# A nanobody interface on the strands of AVID protein

An arginine projects from one strand of the target, AVID protein from Euteleosteomorpha, into a site that combines hydrophobic side chains with acidic loops. The binder is a nanobody, numbered here sequentially, like the target, and not by an antibody convention. All structures and binding effects come from computation, not from measurement.

Target sequence: LSDHILHVFFQAIPCNVTGVWRNELGSVLDIEVVGSELRGRYQSAVETAPGVTGPKQQAKLLGVTGNRGLQTSVAFSVLWEAGSCSSWVGQCFQLPDGMRVLKTLWMLRSVASCPADNWKSTRMGEDTFVFIS

Starting nanobody: QVQLVESGGGLVQAGGSLRLSCAASGSISSFFAVGWYRQAPGKQREVVATSFRHGYKFYADSVKGRFTISRDNDKNTVDLQMNNLKPEDTADYYCRAEKLSKSFEIEAYWGQGTQVTVSS

Structure prediction before any mutation:
Amino acid sequence: LSDHILHVFFQAIPCNVTGVWRNELGSVLDIEVVGSELRGRYQSAVETAPGVTGPKQQAKLLGVTGNRGLQTSVAFSVLWEAGSCSSWVGQCFQLPDGMRVLKTLWMLRSVASCPADNWKSTRMGEDTFVFIS
Amino acid sequence: QVQLVESGGGLVQAGGSLRLSCAASGSISSFFAVGWYRQAPGKQREVVATSFRHGYKFYADSVKGRFTISRDNDKNTVDLQMNNLKPEDTADYYCRAEKLSKSFEIEAYWGQGTQVTVSS
């Protein structure tokens, strides 16, 4: 068998998205799976120095998860207090050492004052969350 | 309480190496993440590398391939090996350790910092 086929075959480990996750900047997800739905909370990382914190932003998250097949995909969104929103789309991976990571792409949309400013109000990037409990 | 003490900073010529160590008053394994941050004069503090309890490691793009974070269980430290240093690596380097509180919040602990100066 080719390495491709053997690799796919040996990667049949379910990846449970329920739990608490931390990204590289210190933001925290607390996720519960109910059927095909994600529910929980997101708290943004705001500490810039010892004893110096910006405003904490904590928001309810809602989303969906697909668990057909060998890997668990996710899509979820957050509405922030000031009216901007964020979305993440990605996949849960269970690593050989038992560590779980969520590899995502995210988008943040702030409220634009007019349609001409549309592109000025969107940011995007990659976000990796590591399972912590 | 929890105390973090950094060591290993100093003056080094470009291309050189330094090894920073972060020692904790309690067991390092009690933190789910211990990492190194740096702050150059006039800049915001930025993450350099993070070591998670179960072995996952994160590196900032600017240091990948040059810096290595590791745990030393015998010394109860989290170390940062910095190779091929550049003047732009000049900064105060800080250790940050993290525990998860019962209320869904990260409790963060910072060391006092150690200065690294890379001369050209």
């Amino acid at each position: 068998l080719s390495d491709h086929i053997l690799h796919v075959f040996f990667q049949a480990i379910p990846c449970n998205v329920t739990g608490v996750w931390r990204n590289e900047l210190g933001s925290v997800l607390d996720i519960e799976v109910v059927g095909s739905e994600l529910r929980g909370r997101y708290q943004s990382a705001v500490e810039t120095a010892p004893g110096v914190t910006g405003p904490k932003q904590q928001a309810k998250l809602l989303g969906v998860t697909g668990n057909r097949g060998l890997q668990t995909s996710v899509a979820f969104s957050v509405l922030w207090e000031a009216g901007s929103c964020s979305s993440w789309v990605g996949q849960c991976f269970q690593l050989p050492d038992g560590m779980r990571v969520l590899k995502t792409l995210w988008m943040l949309r702030s409220v634009a004052s007019c349609p001409a400013d549309n592109w000025k109000s969107t940011r995007m990037g990659e976000d990796t969350f590591v399972f912590i409990s | 309480q929890v105390q973090l003490v950094e060591s290993g900073g100093g003056l080094v010529q470009a291309g050189g190496s330094l090894r920073l160590s972060c020692a904790a008053s309690g067991s390092i394994s009690s933190f789910f993440a211990v990492g190194w941050y740096r702050q150059a004069p006039g800049k915001q503090r930025e993450v350099v590398a993070t070591s998670f309890r179960h072995g996952y490691k994160f590196y900032a793009d600017s240091v990948k391939g040059r810096f290595t974070i590791s745990r030393d269980n015998d010394k109860n430290t989290v170390d940062l090996q910095m190779n091929n240093l550049k003047p732009e690596d000049t900064a105060d380097y800080y250790c940050r350790a993290e525990k998860l509180s019962k209320s869904f919040e990260i409790e963060a602990y910072w060391g006092q910092g150690t200065q690294v100066t890379v001369s050209s």

In the starting model, that arginine, Arg22, forms a salt bridge with the binder's Glu98 and lies against its Phe32 and Phe52. CDR2 covers target residues Met99, Val101 and Val130, while CDR3 reaches across target residues Val20, Val28 and Ile132. The framework meets the target loop running from Glu47 to Pro50. Each mutant is made from, and compared with, the working design, meaning the best design up to that point.

## The loops around target Ile132

Isoleucine in place of Phe32, together with glutamate in place of His54, renders the binder less potent in predicted binding. Originally, Phe32 in CDR1 rests on the target's Arg22 and Ile132, and His54 in CDR2 on its Met99. The mutant cannot be placed reliably, so its contacts are unknown. Losing an aromatic face and bringing a charge near methionine are both plausible costs, and neither mutation is kept.

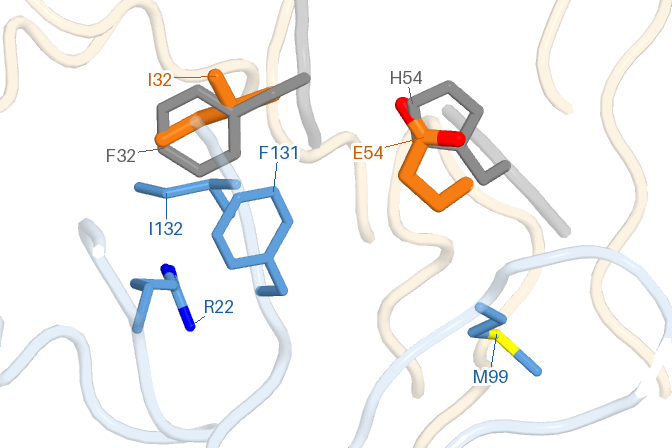
Isoleucine in place of Phe32 and glutamate in place of His54 near target Arg22, Met99 and Ile132, with old side chains gray, new ones orange and target residues blue. Here and below, any dashes link polar atoms that lie close in one sampled model; the text goes by what most predictions agree on, which may be fewer bonds.

Binding is modelled for tryptophan in place of Leu100 with arginine in place of Glu105, a pair that hurts it severely. The binder's Leu100 lies against the target's Val20 and Ile132, whereas its Glu105 only grazes target Gln43 and Lys56. No dependable arrangement emerges for the mutant. The indole may be too bulky, or the new positive charge may be unwelcome near the lysine. The pair is discarded.

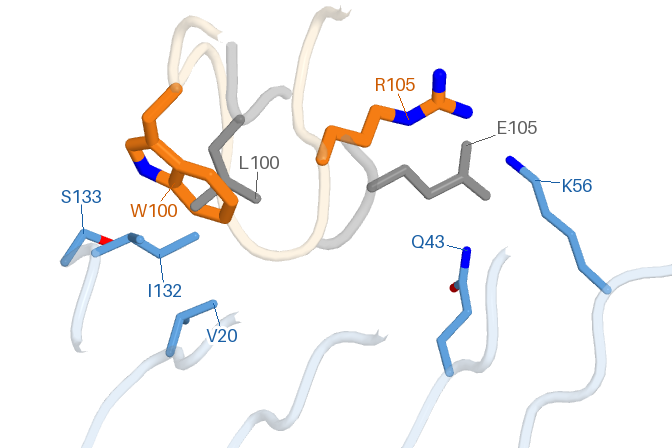
Tryptophan in place of Leu100 and arginine in place of Glu105, with target Val20, Gln43, Lys56 and Ile132.

With phenylalanine in place of Leu100 alone, the binder is expected to bind far less avidly. The leucine's contacts with target Val20 and Ile132 give way to an uncertain placement of the whole nanobody. Both side chains are hydrophobic, which suggests that shape matters here and that a rigid ring fits poorly. Leucine stays.

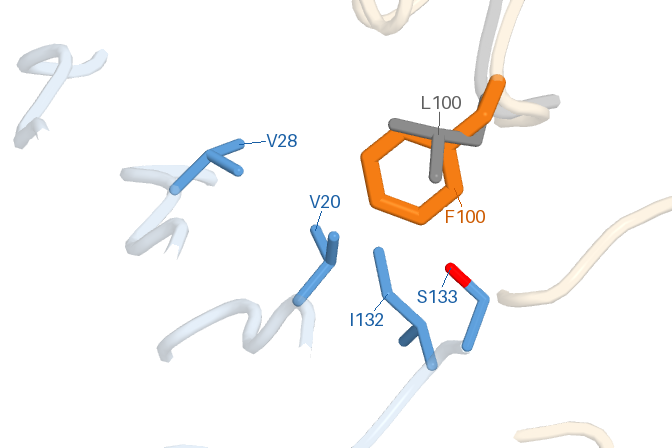
Phenylalanine in place of Leu100, laid onto the earlier pose beside target Val20, Val28 and Ile132.

Introducing leucine in place of Phe52 and isoleucine in place of Leu100 keeps predicted affinity about the same. The binder's Leu52 retains target Val130 but loses target Arg22, which the binder's Ala33 now touches. Its Ile100 gives up target Ile132 and only brushes target Val20 and Val28. These aliphatic replacements seem tolerable together, but the working design is unchanged.

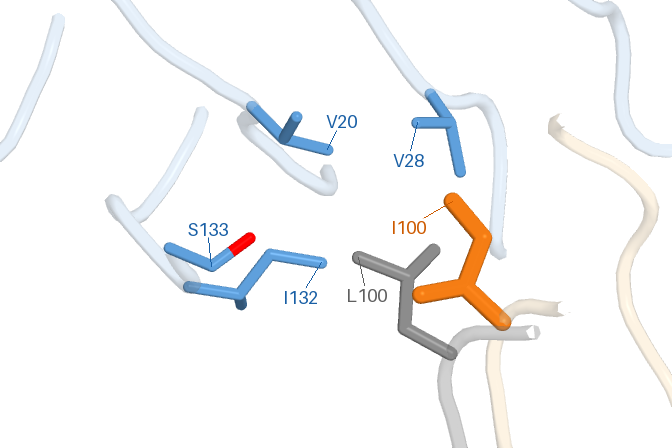
Isoleucine in place of Leu100, with target Val20, Val28 and Ile132.

## The CDR3 tip and the CDR2 edge

If arginine is put in place of Ser103 and tryptophan in place of Phe104, the binder is predicted to bind better. The serine has no stable partner, whereas the new arginine lies on target Val20 and forms a salt bridge with target Asp30, despite the like charge of target Arg41 nearby. The tryptophan keeps the phenylalanine's contacts with target Val20, Val28, Asp30 and Arg41, loses Leu29, and extends to Tyr42, Gln43 and Gln58. The binder's Leu100 meanwhile leaves target Val20. Charge pairing and a broader ring could each contribute, and both mutations are carried forward.

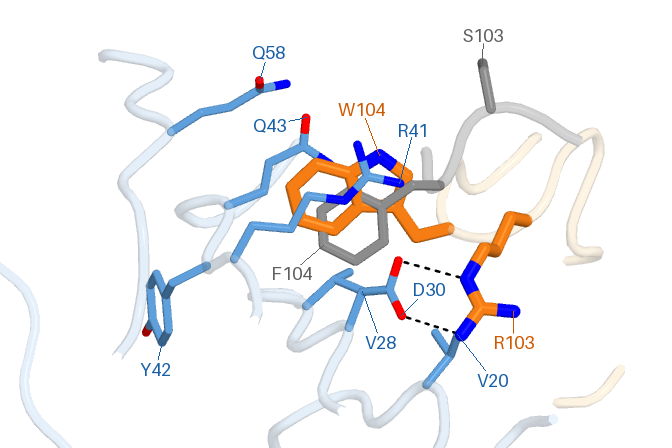
Arginine in place of Ser103 and tryptophan in place of Phe104, with target Val20, Asp30, Arg41, Tyr42, Gln43 and Gln58.

Asparagine in place of Phe52, combined with valine in place of Arg53, renders the binder far less potent in computed binding. The phenylalanine spans target Arg22 and Val130, while the binder's Arg53 scarcely reaches target Ile132. The mutant has no trustworthy pose. A small polar amide is probably a poor cover for the target's valine, although the second mutation may share the blame. Neither is retained.

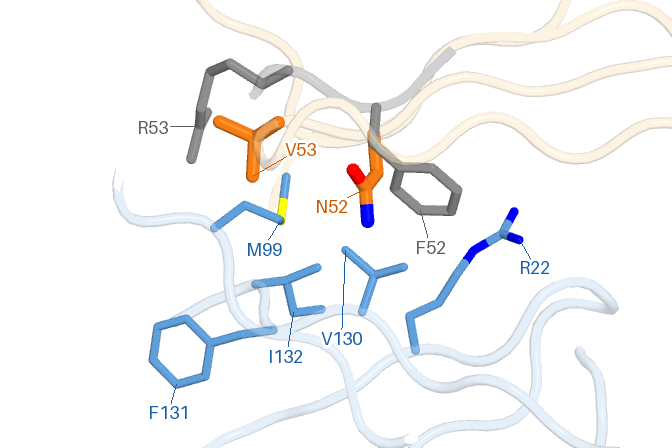
Asparagine in place of Phe52 and valine in place of Arg53, laid onto the earlier pose near target Arg22, Val130 and Ile132.

Binding is evaluated for serine in place of His54 with isoleucine in place of Ser101, which together are predicted to help. The histidine leans on target Met99, while the smaller serine only skims target Met99 and Val130. Binder position 101 makes no lasting target contact before or after. The contacts do not explain the gain, but both mutations enter the working design.

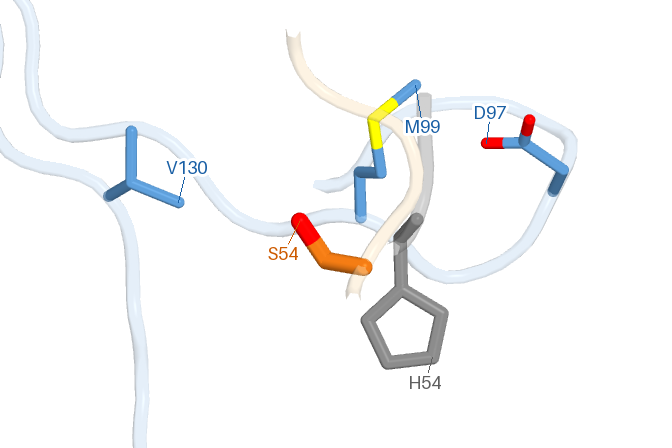
Serine in place of His54, with target Asp97, Met99 and Val130.

With valine in place of Phe32 and isoleucine in place of Trp104, the modelled binder may well bind much as before. The valine holds target Ile132 but not Arg22. The isoleucine keeps target Val28, Arg41, Tyr42 and Gln43 while releasing Val20, Asp30 and Gln58. Elsewhere, the binder's Tyr56 loses a hydrogen bond that it makes to target Glu24 in the working design. In possible compensation, binder Leu100 regains target Val20, and binder Arg103 is no longer close to target Arg41. The pair is not adopted.

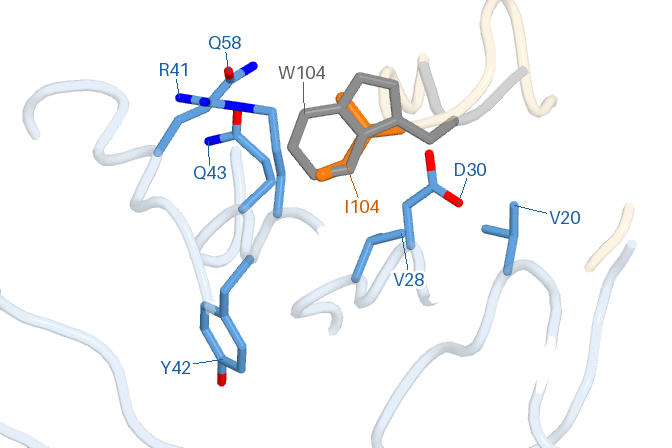
Isoleucine in place of Trp104, with target Val28, Asp30, Arg41, Tyr42 and Gln43.

## The surface at target Arg22 and Val130

Introducing proline in place of Glu98 sharply lowers predicted affinity. The mutation removes the carboxylate that pairs with target Arg22, and no convincing complex results. Proline also restricts the backbone, so a distorted CDR3 may add to the cost. Glutamate is retained.

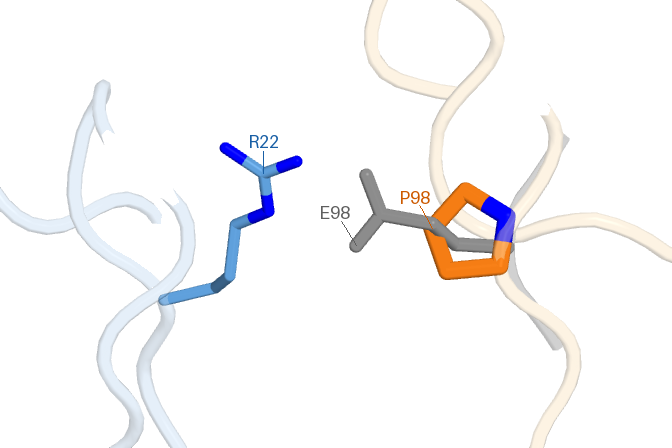
Proline in place of Glu98, laid onto the earlier pose opposite target Arg22.

If aspartate is put in place of Glu98, the binder is expected to bind far worse. The salt bridge to target Arg22 survives, and the binder's Ala33 gains contact with that arginine. However, binder Leu100 leaves target Ile132, and binder Tyr56 and Trp110 lose their hydrogen bonds to target Glu24 and Glu47, respectively. Aspartate is one methylene shorter and may reach the arginine only at the expense of the surrounding fit. Charge alone appears insufficient, and the mutation is rejected.

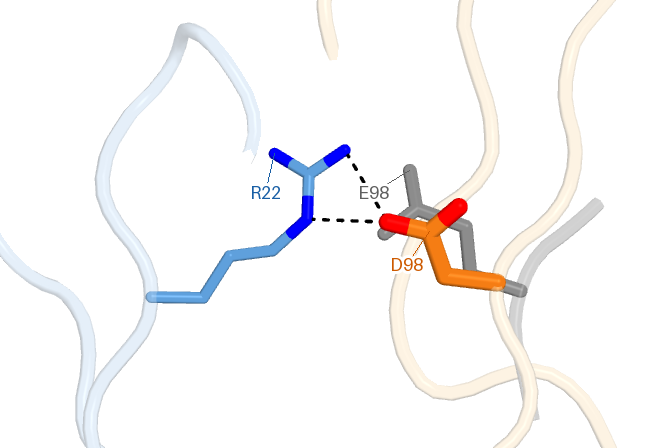
Aspartate in place of Glu98, with target Arg22.

Tyrosine in place of Phe52, with histidine in place of Tyr56, renders the binder much less potent in predicted binding. The new tyrosine touches target Val130 but no longer Arg22. The histidine hydrogen-bonds to target Asp97 instead of Glu24, and keeps target Met99 while losing Val101 and Val130. The binder's Tyr37 and Ile106 pick up target Arg22, and its Trp110 leaves target Pro50. The new contacts apparently fail to repay the lost hydrophobic coverage, and the working design stands.

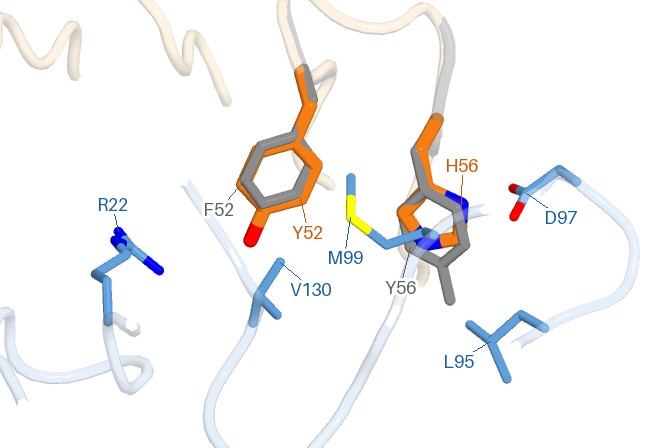
Tyrosine in place of Phe52 and histidine in place of Tyr56, with the old binder laid onto the new pose near target Arg22, Asp97, Met99 and Val130.

Binding is computed for histidine in place of Phe52 with proline in place of Ser54, which together hurt it greatly. Beforehand, the phenylalanine covers target Arg22 and Val130, and the serine lies at the fringe of target Met99. The mutant's placement is too uncertain to read. A more polar ring may suit this surface poorly, or proline may bend CDR2. Both are dropped.

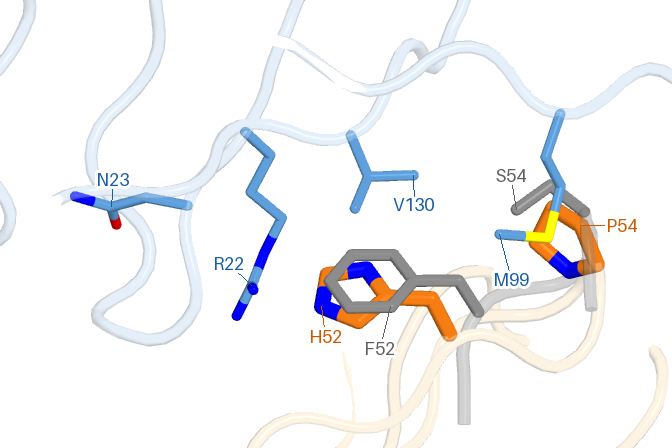
Histidine in place of Phe52 and proline in place of Ser54, with target Arg22, Met99 and Val130.

## The flanks at target Glu24 and Val20

With isoleucine in place of Phe58 and phenylalanine in place of Leu100, the binder is predicted to bind far less avidly. The isoleucine still meets target Glu24, and the new ring touches target Val20 as well as Ile132. The binder's Ser54 and Tyr56 gain target Met99 and Leu95, respectively, but the tyrosine loses its hydrogen bond and binder Arg103 no longer rests against target Asp30. These modest exchanges do not account for so large a decline. Neither mutation is kept.

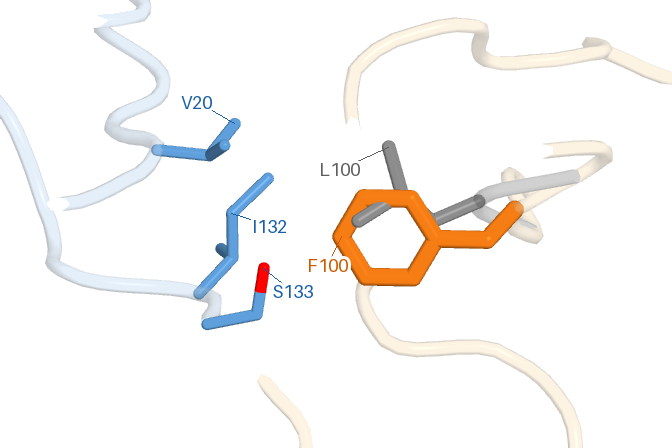
Phenylalanine in place of Leu100, with target Val20, Ile132 and Ser133.

Introducing asparagine in place of Arg96 and arginine in place of Trp104 lowers computed affinity. The asparagine avoids a like charge near target Arg22 but forfeits a salt bridge to target Glu47 and finds no steady partner. The new arginine pairs with target Asp30, yet sits beside the target's positive Arg41 and abandons most of the surface that tryptophan covers. The nanobody shifts, and its Tyr56 and Trp110 lose their hydrogen bonds to the target. Either mutation could be responsible, and both are set aside.

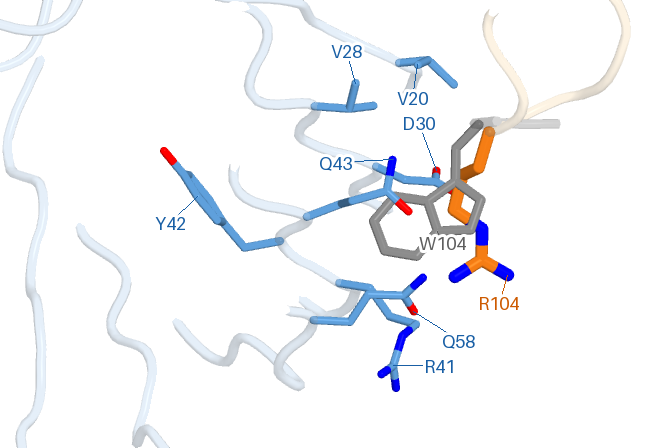
Arginine in place of Trp104, with target Val28, Asp30, Arg41 and Gln43.

If phenylalanine alone is put in place of Leu100 in the current working design, the binder is again predicted to bind far worse. The ring touches target Ile132, as leucine does. Binder Ser54 gains target Met99, binder Phe58 gains target Asn23 and Thr128, and binder Tyr56 loses its bond to target Glu24. The contacts offer no clear cause, but the recurrence suggests that this position disfavors an aromatic ring. Leucine remains.

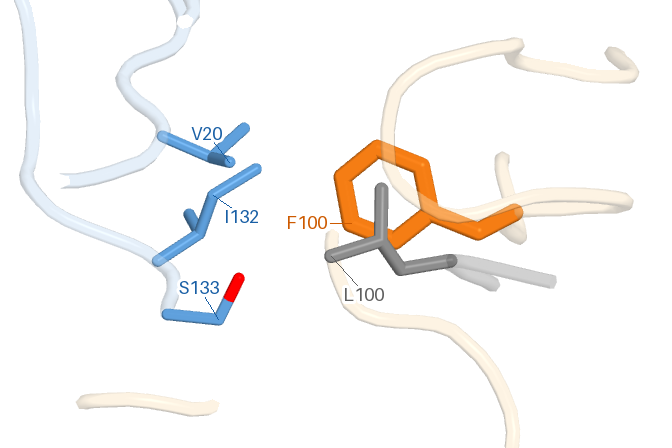
Phenylalanine in place of Leu100, beside target Val20, Ile132 and Ser133.

Leucine in place of Phe58 renders the binder more potent in predicted binding. Where phenylalanine meets only target Glu24, leucine also reaches target Thr128 and Val130. Binder Phe52 gains target Ile132, and binder Tyr56 gains target Leu95 while giving up its hydrogen bond to target Glu24, which thus appears dispensable. Leucine's shape may let CDR2 settle more closely onto the strands. The mutation is carried forward.

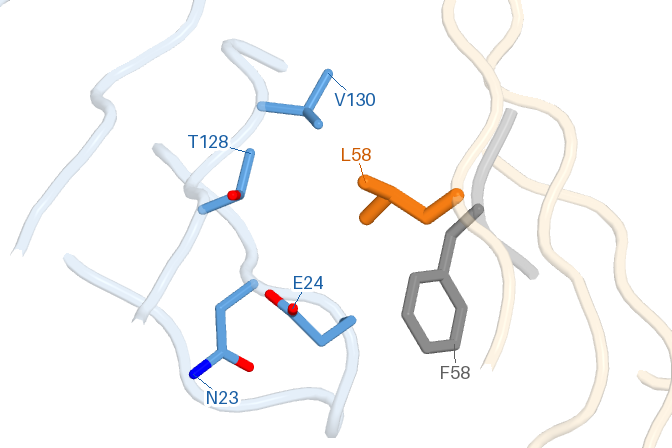
Leucine in place of Phe58, with target Asn23, Glu24, Thr128 and Val130.

## The interface as a whole

The best design overall carries Ser54, Leu58, Ile101, Arg103 and Trp104. It is predicted to bind far better than the starting nanobody, with moderate confidence in the modelled interface.

Final nanobody: QVQLVESGGGLVQAGGSLRLSCAASGSISSFFAVGWYRQAPGKQREVVATSFRSGYKLYADSVKGRFTISRDNDKNTVDLQMNNLKPEDTADYYCRAEKLIKRWEIEAYWGQGTQVTVSS

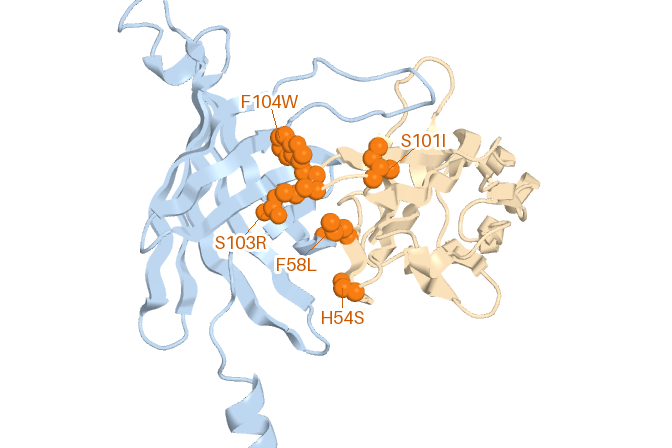
The final complex, with the target pale blue, the binder pale orange and side chains that differ from the start as orange spheres.

The predictions favor glutamate at binder position 98, opposite target Arg22, with hydrophobic packing on either side. In CDR2, they favor Phe52, Tyr56 and Leu58 over the patch around target Val130, although leucine at 52 is tolerated in one pairing. In CDR3, they favor an aliphatic side chain at 100, beside target Ile132. They also favor Arg103 together with Trp104, supplying a positive charge for target Asp30 and a broad ring over the adjacent strands. The binder's Ser54 and Ile101 help as a pair, for no evident structural reason.

The predictions disfavor aromatic residues at binder position 100 and either aspartate or proline at 98. More polar replacements for the binder's Phe52 also fare badly, although each is tested only alongside another mutation. A new hydrogen bond or salt bridge that comes at the price of nonpolar coverage is not rewarded in these models.